The target was dihydrofolate reductase from Blattabacterium.

Target sequence: MKIVLIAAISENGFIGKNNQLMWHLPNDLKRFKNLTMGETIIMGRKTFESIGKILPKRKNIILTKNKMNFLYLKNKKNIRIVSSIKEIENLTCKKIFVIGGEKTYASTIEKANIIELTLIHKKFHGDTKFPKIDTKKWKKTCEFVYEKDKYHLFNYSFIRFERKK

Starting nanobody, numbered sequentially along the chain: EVQLVESGGGVVQPGGSLRLSCAASGFTFSDYDMYWYRQAAGIERELIASIMRSGIADYVDSVKGRFTISRDNSENTMYLQMNSLRAEDTGLYYCTATDSGRSGPDDDPKYYWGQGTLVTVSS

Modelled complex:
């Protein structure tokens, strides 16, 4: 099973503030959809609440110690509630996307194979961070740089990191 | 119906100040990210400032330090305080709102535009 972290971060490593993104990046939303469609995604409770729905055509996994708060979802299609990362190790899927937030990224990065990173070329003052990407463990294998435009106030890059063998 | 109505434009001398307002109706203002665009004669509209629903504000370099964007969610109004105005700031200023693709990462954002307010900086 491959574990892929997908995240958007500022130059100074922040992923959000008050459970919200600090930027408007519509091309990153399209990329997120394209990469995750048809796949299994895992997220923490706060990320699920921020999204506010089960993402269609994907297997949604919510990681929370408070399963009782999510019993209303038990019989819904394409969603599963787990209390630990160990519960996903028994899944038969070939690939799983970790989509946030801070604690979920931190607890999965050492087992991850790929990081699909969006880098916003601006420093932001947030309150949640992405784990440090150790260049001794991770190799940048792909990078596309985009300039700001009518709908993007900032330059941004899509960067793939792969774990060194 | 979504409406965005800009006001506060006018004629001002270089070095002067103006305060633009954008009154919004027809949507839940606190759920929307807001923007100012400007359009000089014969040029495409350019994005100059943003204020996210969280209150985080950002600017293009040409106005940073001179312009301040703000919002008052209780009055459903966004503002642009423009100080140290220059001749190149002359243009039609547009207010824009978006819900960042409604409520999720799967949807394309929808943009609403005002009709604009004219700012003329001349001696």
């Amino acid at each position: 099973m491959k574990i892929v972290l997908i995240a958007a971060i500022s130059e100074n490593g922040f992923i959000g503030k008050n459970n919200q993104l600090m930027w408007h990046l519509p091309n990153d939303l399209k990329r997120f959809k394209n990469l995750t469609m048809g796949e299994t995604i895992i997220m923490g409770r706060k990320t699920f609440e921020s999204i506010g729905k089960i993402l269609p055509k994907r297997k949604n996994i919510i990681l929370t110690k408070n399963k009782m708060n999510f019993l209303y979802l038990k019989n819904k299609k394409n969603i599963r509630i787990v209390s630990s990362i160990k519960e996903i190790e028994n899944l038969t899927c070939k690939k799983i996307f970790v989509i946030g937030g801070e604690k979920t990224y931190a607890s999965t990065i050492e087992k991850a194979n790929i990081i699909e990173l969006t880098l916003i070329h601006k420093k932001f003052h947030g309150d949640t961070k992405f784990p440090k990407i150790d260049t001794k463990k991770w190799k940048k294998t792909c990078e596309f740089v985009y300039e700001k435009d009518k709908y993007h106030l900032f330059n941004y890059s899509f960067i793939r990191f792969e774990r060194k063998k | 119906e979504v409406q965005l109505v800009e006001s506060g434009g006018g004629v001002v001398q270089p070095g002067g100040s103006l305060r633009l307002s954008c009154a919004a109706s027809g949507f839940t203002f606190s759920d929307y990210d807001m923007y100012w665009y400007r359009q000089a004669a014969g040029i495409e509209r350019e994005l100059i400032a943003s204020i996210m629903r969280s209150g985080i504000a950002d600017y293009v370099d040409s106005v940073k330090g001179r312009f301040t964007i703000s919002r008052d969610n209780s009055e459903n109004t966004m503002y642009l305080q423009m100080n140290s105005l220059r001749a190149e700031d002359t243009g039609l200023y547009y207010c824009t709102a978006t819900d960042s693709g409604r409520s999720g990462p799967d949807d394309d954002p929808k943009y609403y535009w005002g009709q604009g307010t004219l700012v003329t900086v001349s001696s």

All structures and outcomes described here are predictions from a structural model, and none has been verified by experiment.

## Variant 1: R102G

The substitution R102G, in the binder's CDR3 loop, was predicted to be harmless, ranking about level with the starting design. Neither the arginine nor the glycine held a steady contact with the target, so the long, charged side chain apparently contributed little in this pose. The starting design remained the current lead.

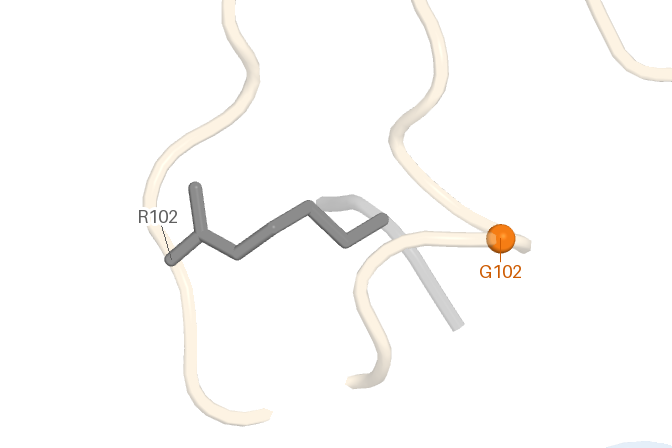
R102G, with the old binder overlaid on the new pose, the old side chain gray and the new residue orange; target residues, blue in the close-ups, are too distant to be drawn here. In every panel, a dashed line is a polar contact in that particular model; the text goes by what most predictions agree on, which may be fewer bonds.

## Variant 2: S54T and D108Y

Pairing S54T in CDR2 with D108Y in CDR3 gave a variant that ranked far lower than the current lead. S54 had only grazed target Q20, and D108 had been similarly peripheral to target K30, yet the altered binder could not be placed reliably. Such marginal contacts did not explain the loss, and neither substitution could be blamed individually.

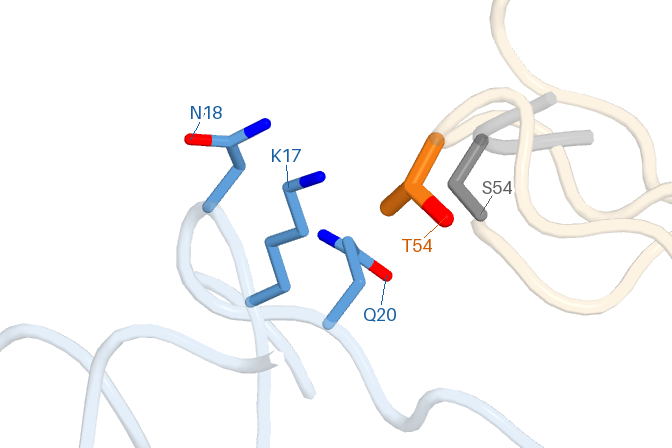
S54T beside target K17, N18 and Q20.

## Variant 3: D58A

D58A, in CDR2, lowered the predicted affinity. The aspartate had formed a salt bridge with target K122 while resting against target F154. Alanine preserved the contact with F154 but had no charge to offer the lysine, suggesting that the ion pair was a useful part of this interaction.

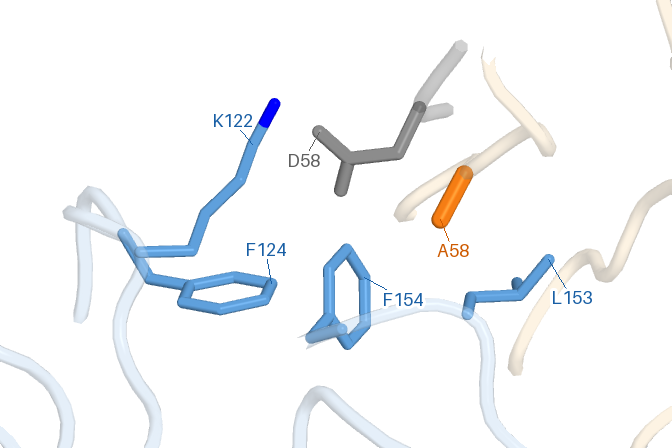
D58A with target K122, F124, L153 and F154.

## Variant 4: M52W

The CDR2 substitution M52W was predicted to be very harmful. Methionine had lain against target W23 and H24, whereas the tryptophan variant had no dependable binding geometry. Although both side chains are hydrophobic, methionine is slender and flexible, and a rigid indole ring probably could not fit the same space.

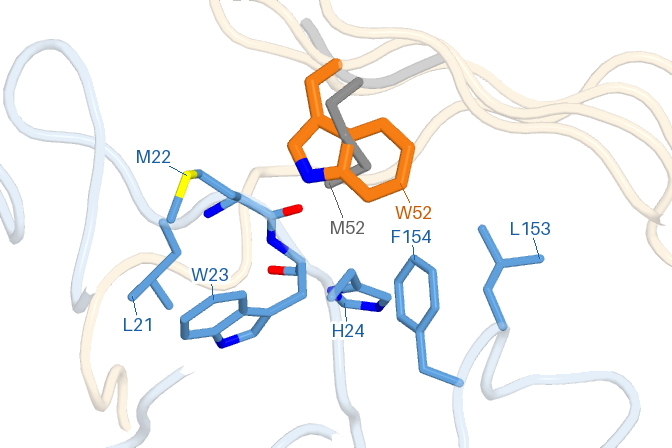
M52W among target L21, M22, W23, H24, L153 and F154.

## Variant 5: S50K

With S50K in CDR2, the binder underperformed severely in silico. Its small serine had just brushed target L153, and with lysine there the arrangement of the complex became uncertain. A plausible reason was that a long, charged side chain found neither room nor a compensating charge beside the leucine.

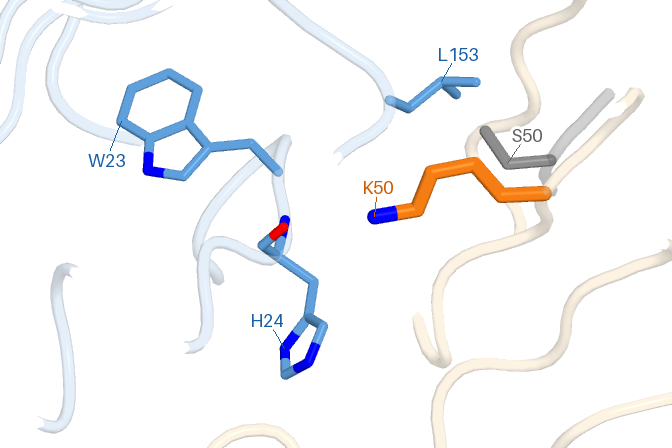
Binder substitution S50K near target W23, H24 and L153.

## Variant 6: D58W

The D58W variant was predicted to bind more weakly than the current lead. Tryptophan lay against target K122, F124 and F154, but it could not reproduce the salt bridge to K122. Elsewhere, the salt bridge between binder D107 and target K53 also disappeared. Together with D58A, this suggested that the negative charge at position 58 was worth more than added aromatic surface.

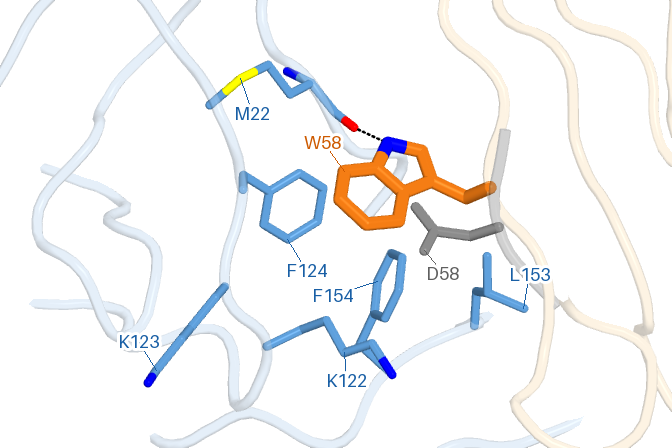
D58W with target M22, K122, K123, F124, L153 and F154.

## Variant 7: M52N and D58W

The combination of M52N and D58W ranked far lower. It replaced both the methionine that met target W23 and H24 and the aspartate that paired with target K122, and no trustworthy pose emerged. Because D58W alone had been less damaging, the shorter, polar asparagine probably added to the harm, although M52N was not examined separately.

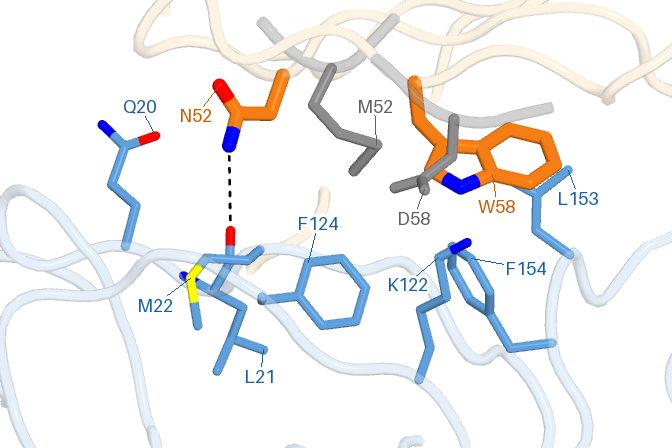
M52N and D58W with target Q20, L21, M22, K122, F124, L153 and F154.

## Variant 8: S50F and D58F

Predicted affinity fell sharply when S50F and D58F were introduced together in CDR2. The original residues had provided a glancing contact with target L153, the salt bridge to target K122 and a contact with target F154. The new contacts could not be assigned with confidence. Crowding at position 50 and loss of charge at 58 would both fit the earlier variants, but their effects could not be separated.

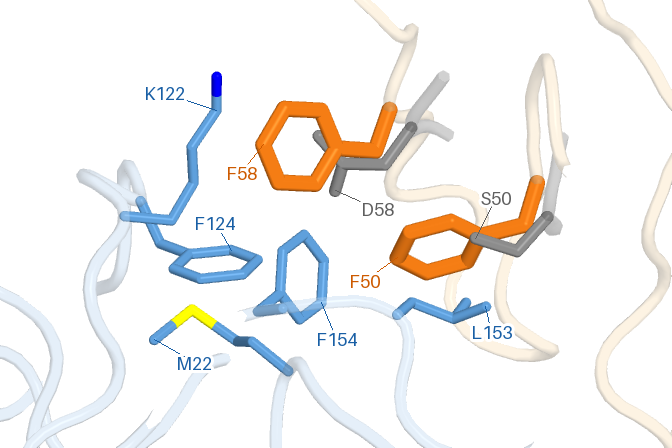
Binder substitutions S50F and D58F with target M22, K122, F124, L153 and F154.

## Variant 9: I56T

I56T, also in CDR2, was predicted to be harmful. Isoleucine had touched both M22 and F124 of the target, while threonine reached only F124. Binder M52 gained a contact with M22, but this did not make up the difference. Threonine is branched like isoleucine but smaller and more polar, which probably made it a poorer match for this hydrophobic patch.

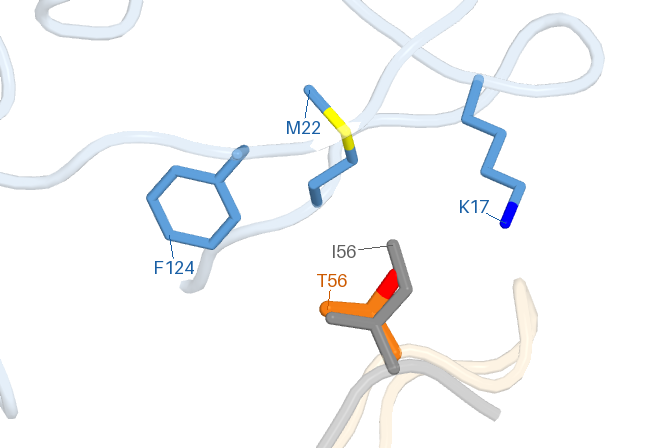
I56T beside target K17, M22 and F124.

## Variant 10: S100I and Y111F

The CDR3 pair S100I and Y111F ranked far below the current lead. S100 and Y111 had each formed a hydrogen bond to target H24, and the tyrosine had also leaned on H24 and target Y151. With both hydroxyl groups gone, the model found no convincing placement. Lost hydrogen bonding was a reasonable explanation, though the bulk of isoleucine might also have mattered.

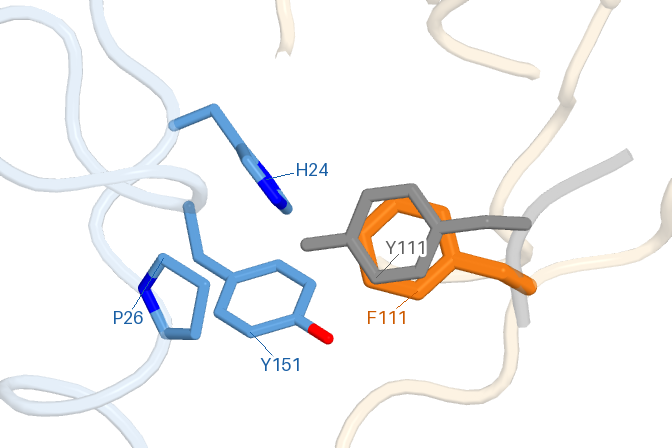
Y111F with target H24, P26 and Y151.

## Variant 11: S54D

The single substitution S54D underperformed in silico. Serine had made only a faint contact with target Q20, and the aspartate variant's pose was too uncertain to interpret. The contacts thus offered no clear cause, although a carboxylate can be costly to shield from water at the edge of an interface.

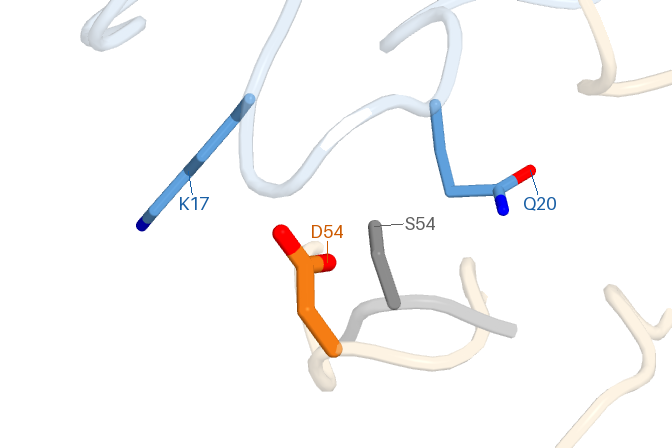
S54D near target K17 and Q20.

## Variant 12: Y35R and Y111F

A variant carrying Y35R in CDR1 and Y111F in CDR3 was predicted to bind much more weakly. Both tyrosines had rested against target H24, with Y111 also hydrogen bonding to it, and their replacement left the complex poorly defined. This again pointed to the surroundings of H24 as sensitive, without isolating either substitution. The starting design was still the current lead.

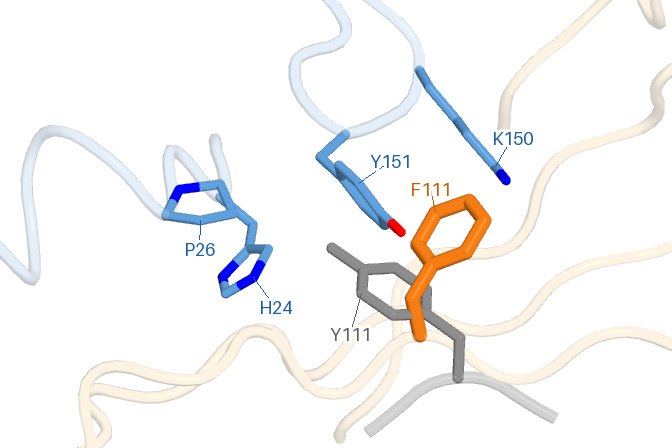
Y111F with target H24, P26, K150 and Y151.

## Variant 13: P109L

P109L, in CDR3, raised the predicted affinity, and the variant became the current lead. Proline had contacted target H24 and P26, whereas leucine reached P26 and L29, a nonpolar helical surface suited to its branched side chain.

The binder also shifted on the target. Its Y37 gave up a hydrogen bond to the backbone of target K150 and settled against target Y151. Binder L47 gained a main-chain hydrogen bond with K150, and binder D61 formed a salt bridge with target K148. Meanwhile, binder Y111 lost contact with Y151, and binder W113 with K150. The benefit may therefore have come partly from reseating the framework.

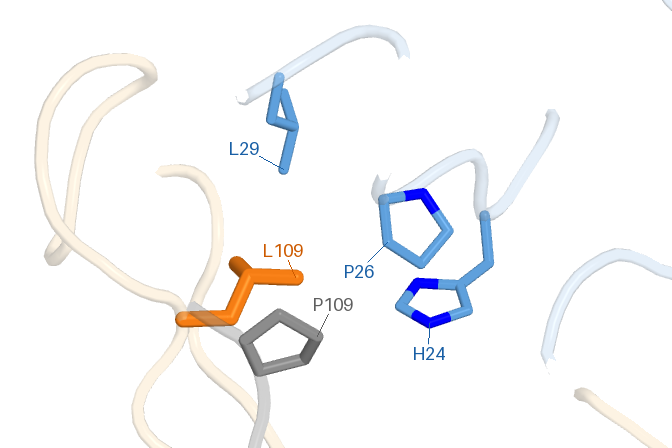
P109L with target H24, P26 and L29.

## Variant 14: R102G and D106N

Added to the P109L design, R102G and D106N together outperformed it in silico, and both were carried forward. R102 had only skimmed target I51, but glycine formed main-chain hydrogen bonds with target L21 and S50. Neighboring binder S103 gained hydrogen bonds through its backbone to target N19 and S50. D106 had contacted target K33, M37 and P56, with a backbone hydrogen bond to K33 and a salt bridge to target R58. Asparagine lay against target I51 instead.

Glycine's flexibility may have let the loop approach the target backbone. However, R102G alone had been neutral in the starting design, so the gain could not be credited to either substitution.

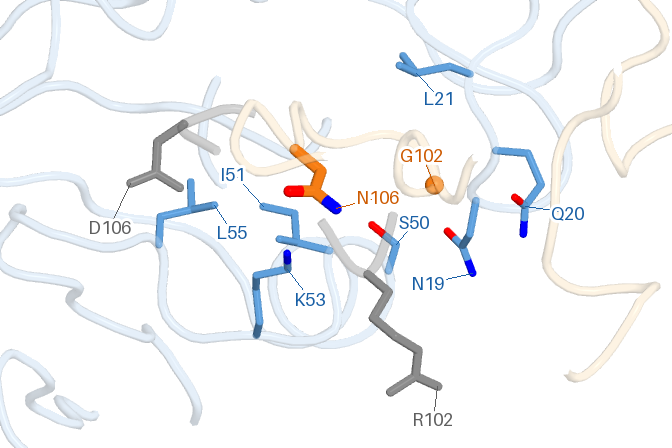
R102G and D106N, with the old binder overlaid on the new pose, near target N19, Q20, L21, S50, I51, K53 and L55.

## Variant 15: S54V

S54V was predicted to be helpful and was incorporated into the current lead. Serine had no persistent target contact in this pose, while valine nestled against target Q20. A compact nonpolar group can cover the methylene groups of glutamine without the desolvation cost of aspartate. The similarly shaped threonine had been tried only alongside D108Y, and in the starting design, so it offered no direct comparison.

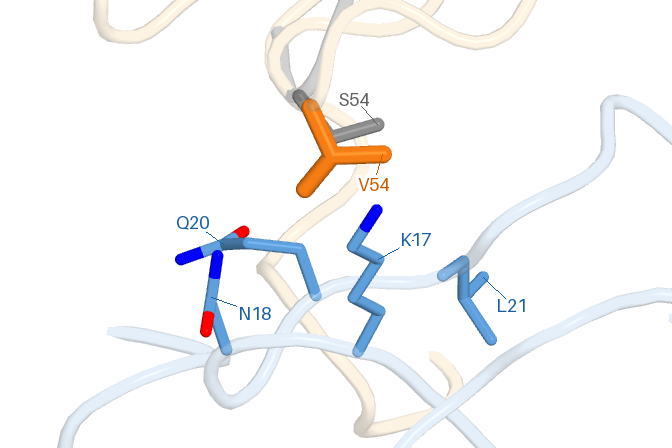
S54V beside target K17, N18, Q20 and L21.

## Variant 16: S103N

S103N, in CDR3, left the ranking essentially unchanged and was not retained. Asparagine kept the main-chain hydrogen bond and close contact with target N19, but lost the contact with target Q20 and the backbone hydrogen bond to target S50. The position probably tolerated the exchange because its bond to N19 did not require a particular side chain.

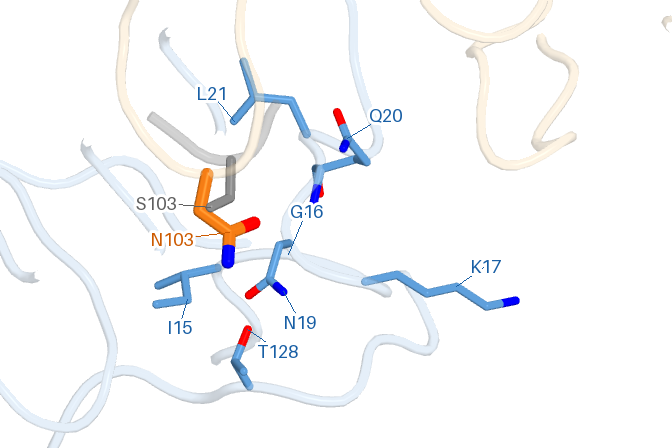
S103N with target I15, G16, K17, N19, Q20, L21 and T128.

## Variant 17: G101T and G102S

Together, G101T and G102S in CDR3 were predicted to be harmless but no improvement, so the current lead stood. Position 101 traded a faint contact with target S50 for one with target I51, and position 102 lost its backbone hydrogen bonds to target Q20 and L21. Binder N106 also parted from I51, and binder D107 from target L29 and F32. These losses may have been offset at target H24, which gained a contact from binder M52 and a hydrogen bond from binder Y111.

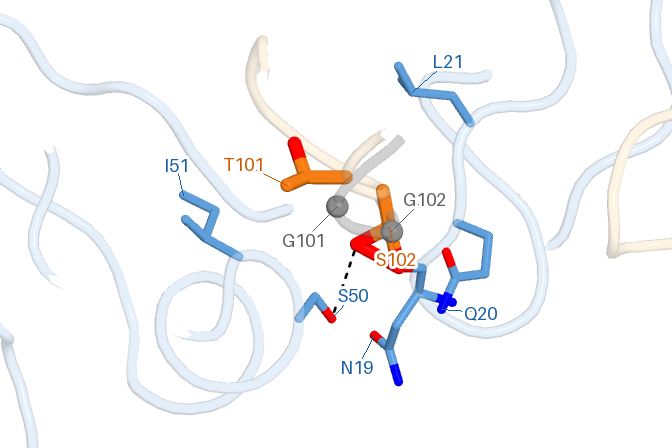
G101T and G102S with target N19, Q20, L21, S50 and I51.

## Variant 18: Y111H

The Y111H variant ranked about level with the current lead and was not adopted. Tyrosine had rested against target H24, whereas histidine made no lasting target contact. By this stage Y111 lacked its original hydrogen bond to H24 and its contact with target Y151, so there was probably little left to lose.

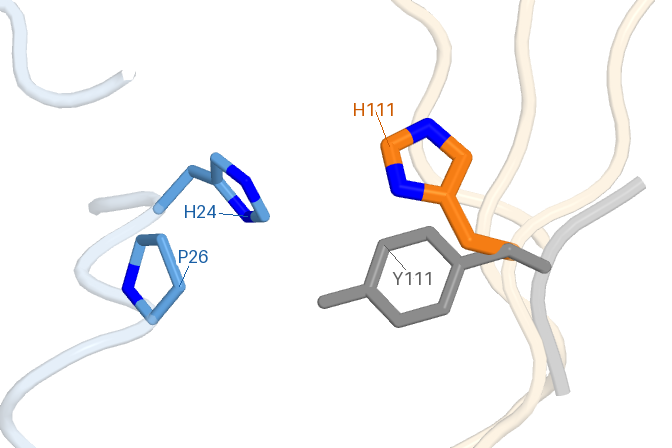
Y111H near target H24 and P26.

## The final design and what the target favors

The best design carried S54V, R102G, D106N and P109L. It ranked far higher than the starting nanobody, and its interface was predicted with confidence.

Final sequence: EVQLVESGGGVVQPGGSLRLSCAASGFTFSDYDMYWYRQAAGIERELIASIMRVGIADYVDSVKGRFTISRDNSENTMYLQMNSLRAEDTGLYYCTATDSGGSGPNDDLKYYWGQGTLVTVSS

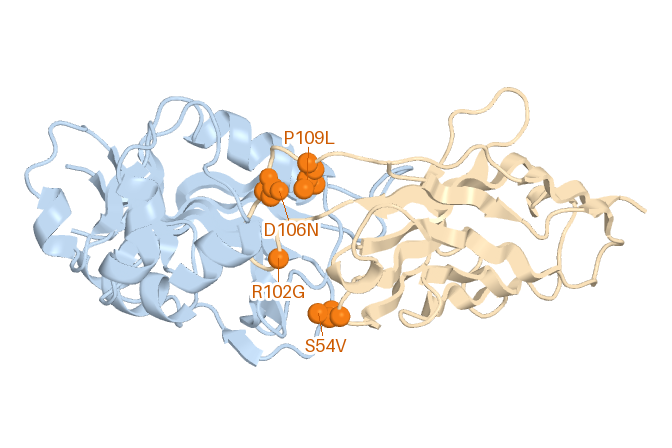
The whole final complex, with the target pale blue, the binder pale orange and the side chains that differ from the start as orange spheres.

In CDR2, the predictions favored moderately sized nonpolar side chains next to a well-placed charge. Flexible M52 met target M22 and W23, I56 spanned target M22 and F124, and V54 joined R53 against target Q20. Position 58 was best served by an aspartate paired with target K122.

In CDR3, they favored leucine at 109 against target L29, and G102 together with N106. In that arrangement, the backbone of binder residues 102 and 103 bonded to the target loop from N19 to L21, and P105 contacted target F32 and I99. The acidic D107 and D108 paired with target R58 and K53, respectively. Beyond these loops, binder Y35 hydrogen bonded to target H24, framework Y37 and L47 lay against target Y151, and E44 and D61 paired with target K150 and K148, although these binder positions were not varied individually.

The predictions argued against bulky residues at binder positions 50 and 52, a charge-removing substitution at 58, a smaller polar residue at 56, aspartate at 54, and changing several partners of target H24 at once. Overall, they favored a binder that fitted the target's nonpolar patches without crowding them, offered backbone hydrogen bonds to its loop, and met its lysines and arginine with acidic side chains.